Target, nuclear protein SET from *Haliangium ochraceum* (possibly one domain of it): MIALCAFAAGECVMVGKASAVVAKPTVYSVQVGNERHVELAEPATYSNHGCNPNCGLRDNEFGAYDFIAMRPIARGEEILWDYAMSEYELSAPFECRCGARACRGRVSGFRNLSAEHVASFGDLYANYLRSLT
Starting binder, a 94-residue minibinder: NKKKVTDEVKEEIFQQVYEADLQILEELEKEGNEELKEEVEKVFEEEYEEANEVLEEYYGSDEFEAYFEVRFVVEKYRKKIFEIMEEFEEKEKQ

In silico complex, binder last:
């Protein structure tokens, strides 16, 4: 997913909407609570992970997340968020090749993040994860 | 436990790539940026070829593994598109 216009920090870039509740994580799902997973409708379902994200998450009324610009985003930039913002423990951890200078390599979810990394999200990560800290 | 890459899974993953790319091309068409649209289309043709190669390579493998490899291909081509868009904007300033 790329930005089709510029966004200022704090702007809502995209509204994620739950299209289906799923019993187990899928390649298309995000976690919205303890053992609660939803698949995202288009276009949010196309968004990719970045270890230096330009978007964070805010719980919304559609059972998923608004995507909020953490910093200015230029037109043509890829919309990137950290999957640990919603996923407590990824069912399929992966070796990230996002190209960020501070890329953490292995992406496995919120469970294994340092407190410093969690602090870098500010308040822009899933409410159910914020309640664990 | 996890789904394996079959012909159906390959088509499903490829359709995700194609539909995301189509949204970009539709926006460029609305803007009347035909030269930019044509350049971006050429990049997507390369993306599709490489994505299909990955899906063939990962046939019978774990669905999540193939999915993330395809997303890696998509990310590479998104960077190329960003460069093209920057160059186009620079030309318009002149």
């Amino acid at each position: 997913m790329i930005a089709l216009c510029a966004f200022a920090a704090g702007e809502c870039v995209m509204v994620g909407k739950a299209s289906a509740v799923v019993a187990k994580p899928t390649v298309y799902s995000v976690q919205v609570g303890n053992e609660r997973h939803v698949e995202l409708a288009e276009p949010a379902t196309y968004s990719n992970h970045g270890c230096n994200p330009n978007c964070g998450l805010r719980d919304n009324e559609f059972g998923a997340y608004d995507f909020i610009a953490m910093r200015p985003i230029a037109r043509g930039e890829e919309i990137l968020w950290d999957y640990a913002m919603s996923e407590y423990e990824l069912s399929a951890p992966f070796e990230c090749r996002c190209g960020a200078r501070a890329c953490r390599g292995r992406v496995s979810g919120f469970r294994n993040l340092s407190a410093e990394h969690v602090a870098s999200f500010g308040d822009l990560y899933a409410n159910y994860l914020r309640s664990l800290t | 436990n996890k789904k394996k890459v079959t012909d159906e899974v390959k088509e499903e993953i490829f359709q995700q790539v194609y539909e995301a790319d189509l949204q970009i091309l539709e926006e460029l068409e609305k803007e009347g940026n035909e030269e930019l649209k044509e350049e971006v289309e050429k990049v997507f043709e390369e993306e599709y070829e490489e994505a299909n190669e990955v899906l063939e390579e990962y046939y019978g493998s774990d669905e999540f593994e193939a999915y993330f490899e395809v997303r890696f291909v998509v990310e590479k081509y998104r960077k190329k598109i960003f460069e093209i868009m920057e160059e186009f904007e620079e030309k318009e300033k002149q």

The starting binder met the target mainly through its helices 1 and 3. Helix 1 ran past target residues Tyr28 and Tyr46 toward Ile2, Leu4 and Arg75. Helix 3 covered Val27, Asn48, Phe94 and Arg97, and reached Gly76 near its far end. The site was therefore mixed, with aromatic and aliphatic patches beside charged residues of both signs. Structures and outcomes alike were computed; no binding was measured. In each round, replacements were made on the best design so far, called the template.

Round 1

The replacements were K2R in an N-terminal loop and F64L, R71E and F82M on helix 3. Predicted affinity decreased sharply, and the template was kept. Phe64 had lain against target Thr26, Val27 and Ala92, Phe82 against Gly76 and Glu77, while Arg71 had hydrogen-bonded to Asn48 and to the backbone of Thr45. Lys2 had only grazed Ser91. The variant gave no reliable predicted complex, so its new contacts could not be read. Reversing the charge at Arg71 probably removed those hydrogen bonds, but the four changes were not separated.

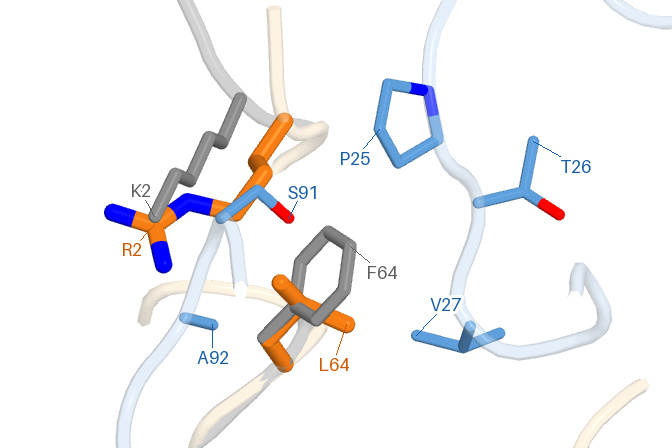
F64L and K2R, with the variant laid onto the earlier design's pose (old side chains gray, new ones orange, target residues blue), near Thr26, Val27, Ser91 and Ala92. The close-ups each come from a single predicted structure, whose polar contacts are dashed; the text follows the consensus of the predictions, so the two can differ.

Round 2

V17L on helix 1 was combined with E89D near the end of helix 3. The pair gave a large predicted gain and became the template. Residue 17 had no steady target contact before or after. Glu89 had come only loosely near target Arg75, whereas Asp89 formed a salt bridge with it, a natural match of opposite charges. Elsewhere, Gln16 gained a hydrogen bond to Thr45, and Phe68 and Glu75 gained contacts with Ala92 and Asn48. The salt bridge was the clearest local change, though V17L could not be excluded as a contributor.

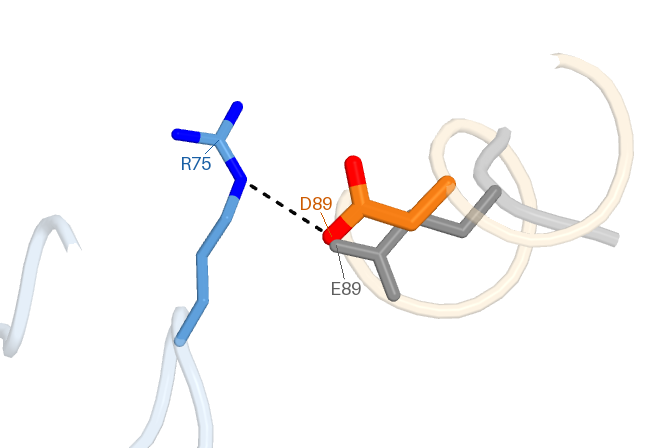
E89D beside target Arg75.

Round 3

Four helix 3 replacements came together: F64Y, Y67F, E75S and E86K. The predicted effect was positive, and all four were carried forward. Tyr64 kept its predecessor's contacts with target Thr26, Val27 and Ala92, and Phe67 stayed against Val27 and Tyr28. Residue 86 touched nothing steadily in either form. The distinct change was at 75, where Glu had sat near the like-charged target Glu78 and Ser instead hydrogen-bonded to it. Relief of that repulsion may have helped, although some contacts made by Gln16, Gln23 and Phe68 were lost.

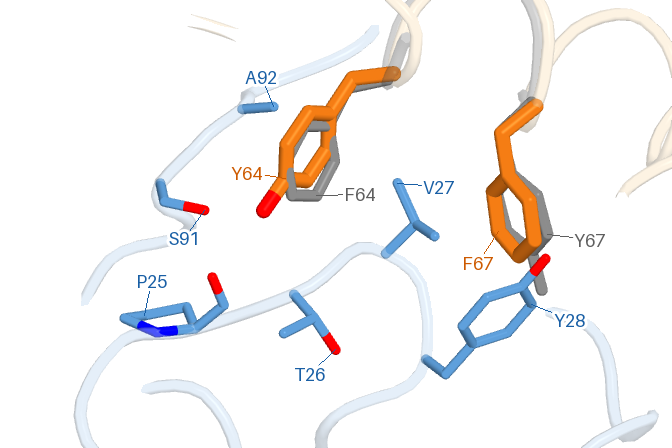
F64Y and Y67F near target Thr26, Val27, Tyr28 and Ala92.

Round 4

Y64F, F68M, F82A and D89E were placed on helix 3. This variant scored below the template, which was retained. Phe64 held the same contacts as Tyr64, and Met68 added target Tyr83 to the existing contact with Phe94. By contrast, Ala82 gave up nearly all of Phe82's contact with Ala74, Arg75, Gly76 and Glu77, and Glu89 no longer held its salt bridge with Arg75. The small Ala side chain probably left part of the surface uncovered, but the separate effects were unresolved.

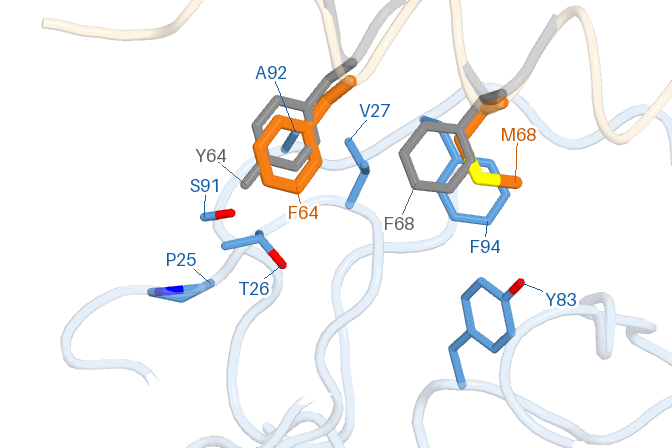
Y64F and F68M near target Val27, Tyr83, Ala92 and Phe94.

Round 5

E27N, L28V and E31A on helix 1 were joined by D89S on helix 3. The combination was computed to be strongly unfavorable and was not adopted. Glu27 had rested against target Leu4, and Glu31 and Asp89 had each paired with Arg75. Asn27 and Ala31 made no steady contact, and Ser89 only skirted Arg75. Loss of both negative charges facing Arg75 offered a plausible reason, but the binder also shifted in its predicted pose, which blurred any finer reading.

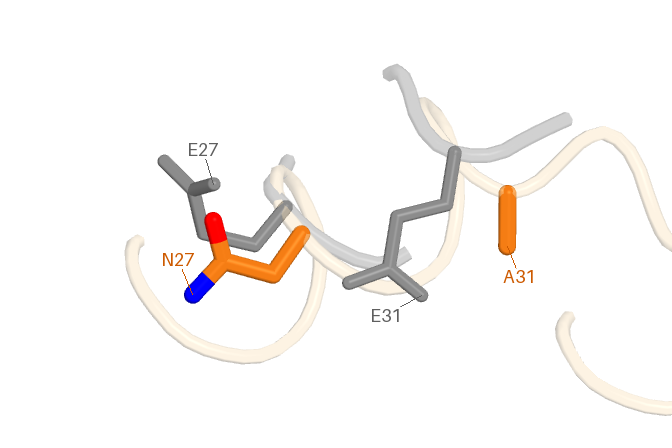
E31A and E27N, with the old binder laid onto the new pose; no target residue lies close enough to be drawn.

Round 6

I13L, Q16L and E31D on helix 1 were tested with E69K on helix 3. A large predicted loss followed, and the template stood. Leu13 remained at the margin of target Tyr28, and Leu16 still lay against Tyr28 and Tyr46. The charged positions changed more: Asp31 lost the salt bridge with Arg75, and Lys69 lost the one Glu69 had made with Arg97. A positive Lys facing a positive Arg was probably a poor match, although its share of the loss was not isolated.

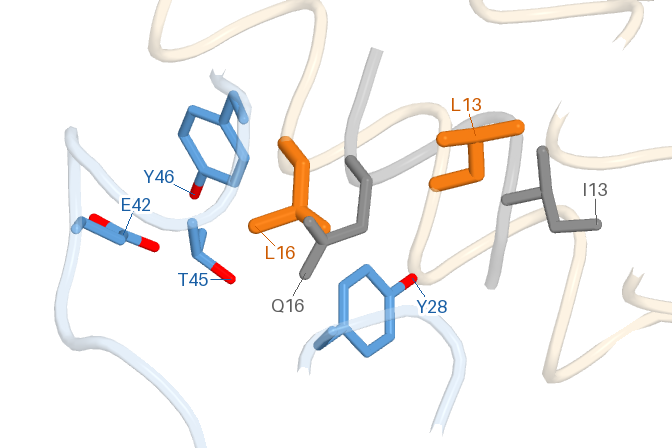
Q16L and I13L near target Tyr28, Glu42, Thr45 and Tyr46.

Round 7

The helix 3 replacements were E69Q, R78E, F82Y and D89E. Predicted affinity fell far below that of the template, so none was kept. Gln69 exchanged the salt bridge with target Arg97 for a hydrogen bond to the backbone of Glu95. Glu78 of the binder left target Glu78 and bonded to the backbone of Met1, and Tyr82 touched Ile2 and Gly76 but lost Ala74, Arg75 and Glu77. Glu89 did keep its salt bridge with Arg75. The whole pose had moved, so the local swaps could not fully explain the result.

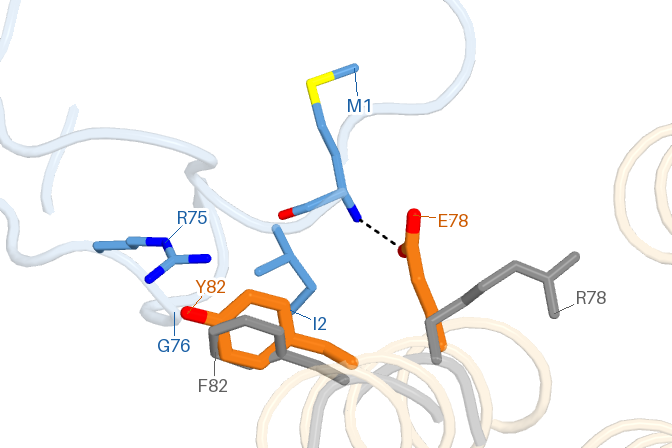
F82Y and R78E near target Met1, Ile2, Arg75 and Gly76, with the old binder laid onto the new pose.

Round 8

A20V on helix 1, N33Y in the following loop, and R71S and D89K on helix 3 were introduced. The predicted effect was strongly negative, and the template was unchanged. Ala20 had fitted against target Tyr46, Asn33 had lightly met Arg75, and Arg71 had bonded to Asn48 and to the backbones of Thr45 and Ser47. No trustworthy complex was predicted for the variant. Lys89 would have set a positive charge toward Arg75 where Asp had been attractive, a likely but unproven part of the failure.

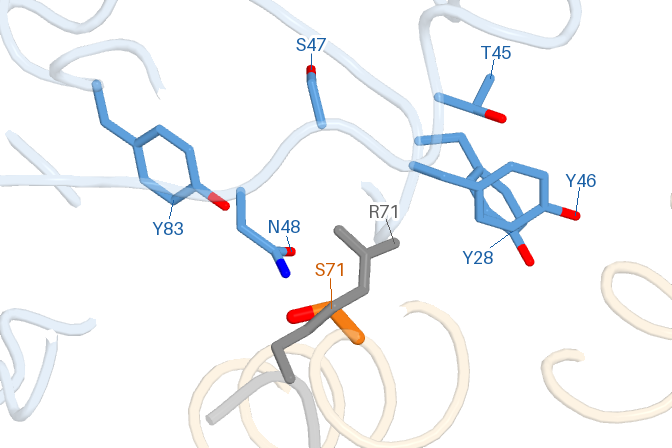
R71S near target Thr45, Tyr46, Ser47, Asn48 and Tyr83.

Round 9

E12D on helix 1 accompanied F68V, R78Q and F82L on helix 3. Together they scored far below the template and were set aside. Asp12 kept contact with target Tyr28 and added a hydrogen bond, Val68 still met Phe94, and Gln78 gained Met1 while holding Ile2 and Glu78. Leu82, however, lost Ala74 and Arg75, and nearby Met85 lost Arg75 and Gly76. Thinner coverage around Arg75 may have contributed, yet the new hydrogen bonds left the size of the loss only partly explained.

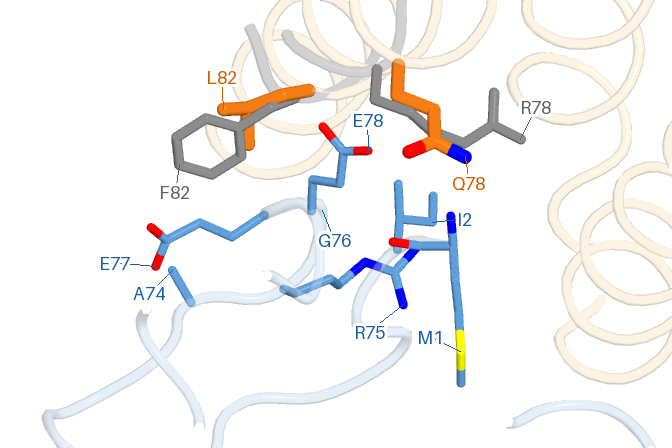
R78Q and F82L near target Met1, Ile2, Ala74, Arg75, Gly76 and Glu77.

Round 10

Two helix 1 residues were changed, I24R and E27L. The pair was computed to be highly unfavorable, and neither entered the template. Arg24 still lay against target Ile2 and Leu27 against Leu4, so the direct contacts looked preserved; the recorded loss was Met85's contact with Ile2. A charged Arg was probably a poorer partner for aliphatic Ile2 than Ile had been, but the contacts alone did not account for so large a drop.

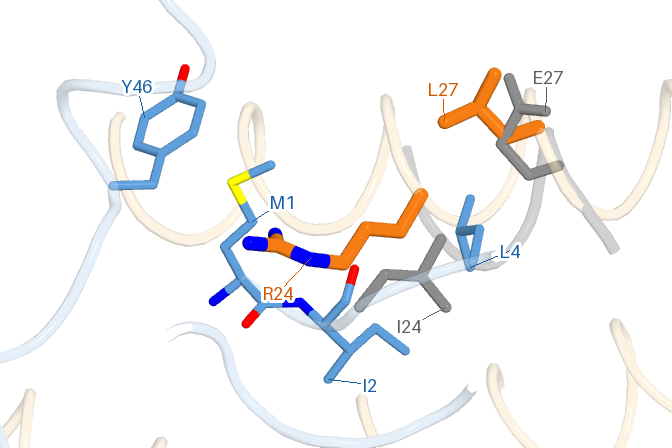
I24R and E27L near target Met1, Ile2, Leu4 and Tyr46.

Round 11

E31A on helix 1 was combined with R71N, F72Y and D89E on helix 3. Predicted affinity decreased greatly, and the template persisted. Ala31 could not pair with target Arg75, though Glu89 still did. Asn71 retained only its packing on Asn48, without the hydrogen bonds Arg71 had made to Asn48 and the backbones of Thr45 and Ser47. Tyr72 kept Arg97 but lost Phe94 and Cys96. The shorter Asn probably lacked Arg's reach, one of several changes that could have mattered.

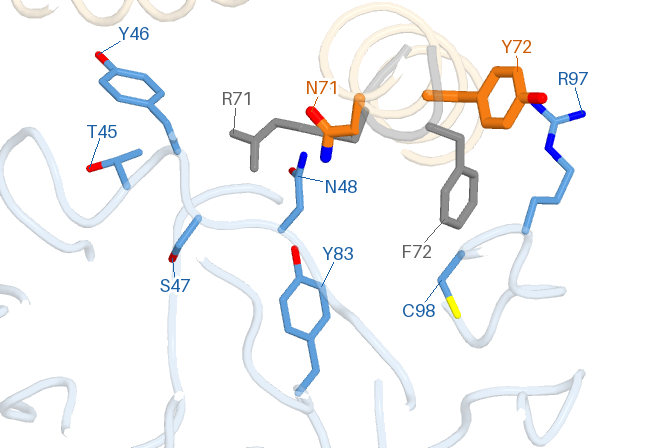
R71N and F72Y near target Thr45, Ser47, Asn48 and Arg97.

Round 12

E12Y, I24N and E31K on helix 1 were made with E69W on helix 3. The result was a large predicted loss, and all four were dropped. In the template, Glu12 had touched target Tyr28, Ile24 had covered Ile2, and Glu31 and Glu69 had paired with Arg75 and Arg97. The prediction supplied no dependable pose to show what replaced them. Removing both negative partners of the target's arginines was probably costly, but no single change could be blamed.

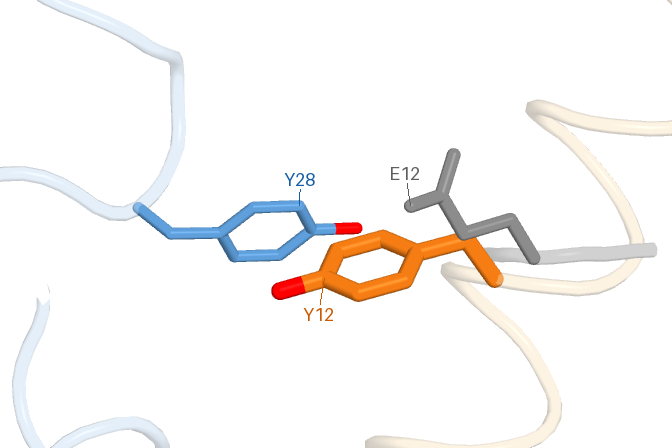
E12Y near target Tyr28, with the variant laid onto the earlier design's pose.

Round 13

A20L on helix 1 and F68R on helix 3 were tried. The predicted effect was negative, and the template remained in place. Leu20 kept target Tyr46 and added Met1, while Arg68 still lay against Phe94. Losses appeared elsewhere: Gln23 no longer hydrogen-bonded to Glu42, and Met85 left Arg75 and Gly76. A charged side chain may have suited Phe94 less well than the original aromatic one, but the effect of A20L was not separated.

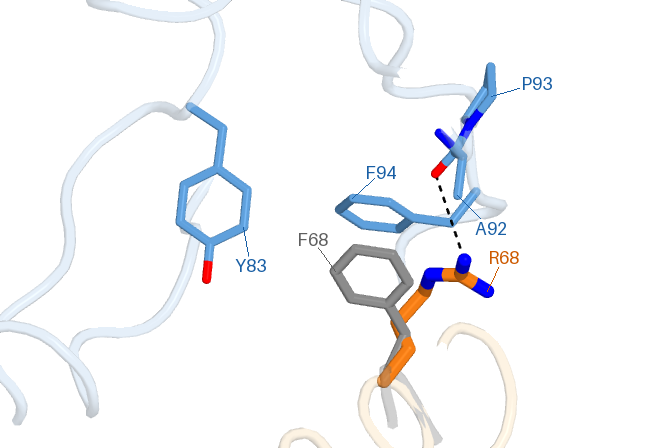
F68R near target Tyr83, Ala92, Pro93 and Phe94.

Round 14

I24M on helix 1 was paired with F82L on helix 3. This design scored below the template and was not carried forward. Met24 still touched target Ile2, but Met85 no longer did. Leu82 held Gly76 and Glu77 while losing Ala74 and Arg75. The smaller, non-aromatic Leu probably covered this strip less completely than Phe, although I24M may also have contributed.

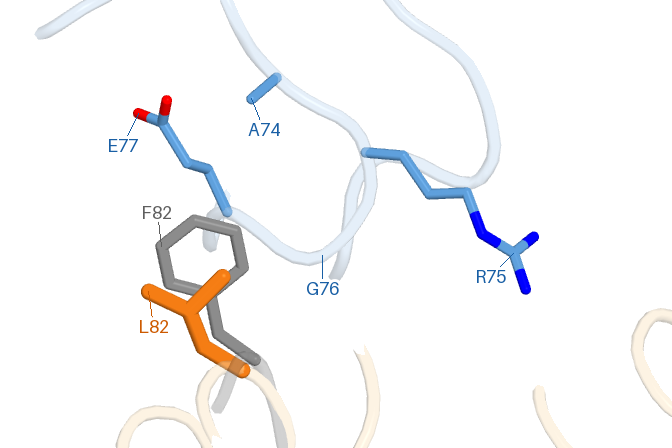
F82L near target Ala74, Arg75, Gly76 and Glu77.

Round 15

Q23Y on helix 1 was introduced with Y64S, F68M and R78M on helix 3. A predicted gain followed, and the four became part of the template. Gln23's hydrogen bond to target Glu42 gave way to broader contact by Tyr23 with Met1, Glu42 and Pro43. Met68 reached Tyr83 as well as Phe94, and Met78 kept Ile2 and Glu78. Ser64 made only slight contact with Val27 and Ala92, so that trade was a local loss. The larger aromatic at 23 plausibly helped, without proof that it outweighed the others.

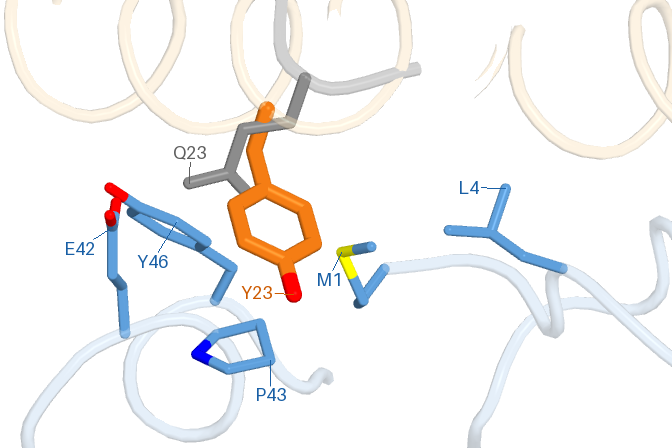
Q23Y near target Met1, Leu4, Glu42, Pro43 and Tyr46.

Round 16

E27L on helix 1 was combined with E63I, F72I and M85L on helix 3. Predicted affinity decreased, and the template was left as it was. Leu27 and Ile63 preserved the contacts with target Leu4 and Val27. Ile72 kept Arg97 but lost Phe94 and Cys96, and Leu85 met Ile2, Arg75 and Gly76 only weakly. Replacing the broad aromatic Phe72 probably reduced coverage, with the change at 85 a possible second cause.

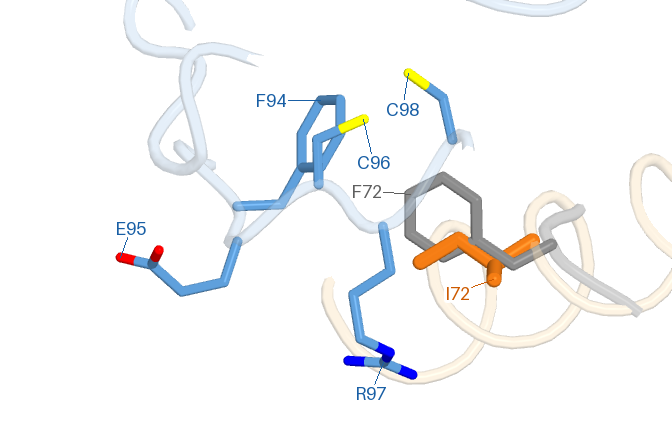
F72I near target Phe94, Cys96 and Arg97.

The best design was therefore the round 15 template, which scored far above the starting binder and had a confidently predicted interface.

Final binder: NKKKVTDEVKEEIFQQLYEADLYILEELEKEGNEELKEEVEKVFEEEYEEANEVLEEYYGSDESEAFMEVRFVVSKYMKKIFEIMKEFDEKEKQ

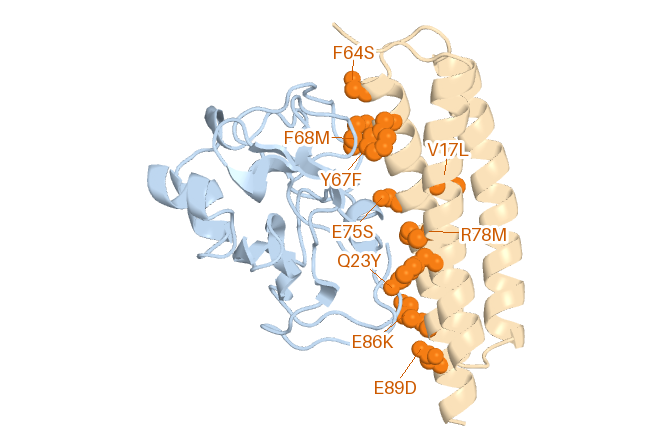
The whole final complex, with the target pale blue, the binder pale orange and the side chains that differ from the start shown as orange spheres.

What this target wanted from a binder

The predictions favored negative side chains opposite the target's arginines: Glu31 and Asp89 toward Arg75, and Glu69 toward Arg97. Every variant that altered 31 or 69 fell far below its template, always alongside other changes. At 89, Asp was favored, but Glu sometimes kept the salt bridge, so its disadvantage was uncertain.

Arg71 was the main polar anchor, bonding to Asn48 and to the backbones of Thr45 and Ser47. Glu, Ser and Asn there all accompanied large predicted losses. Broad aromatics were favored at 82, over Ala74 to Glu77, and at 72, over Phe94, Cys96 and Arg97; every substitute tried at either position occurred in a losing combination, including Tyr.

Along helix 1, Ala20 against Tyr46 and Ile24 against Met1 and Ile2 were best left alone, while Tyr23 was favored beside Met1 and Pro43. On helix 3, Met was accepted at 68 and 78 in the final combination, although Met68 had also appeared in a losing one. Position 64 tolerated Tyr and then Ser, so a large side chain there did not seem essential.

The predictions advised against positive charge facing Arg75 or Arg97, and against trimming Phe82 or Phe72. They also cautioned that preserved contacts did not guarantee a good outcome: Leu27 kept its contact with Leu4 in two losing combinations. Because replacements were always tested together, these preferences remained inferences about positions, not isolated effects.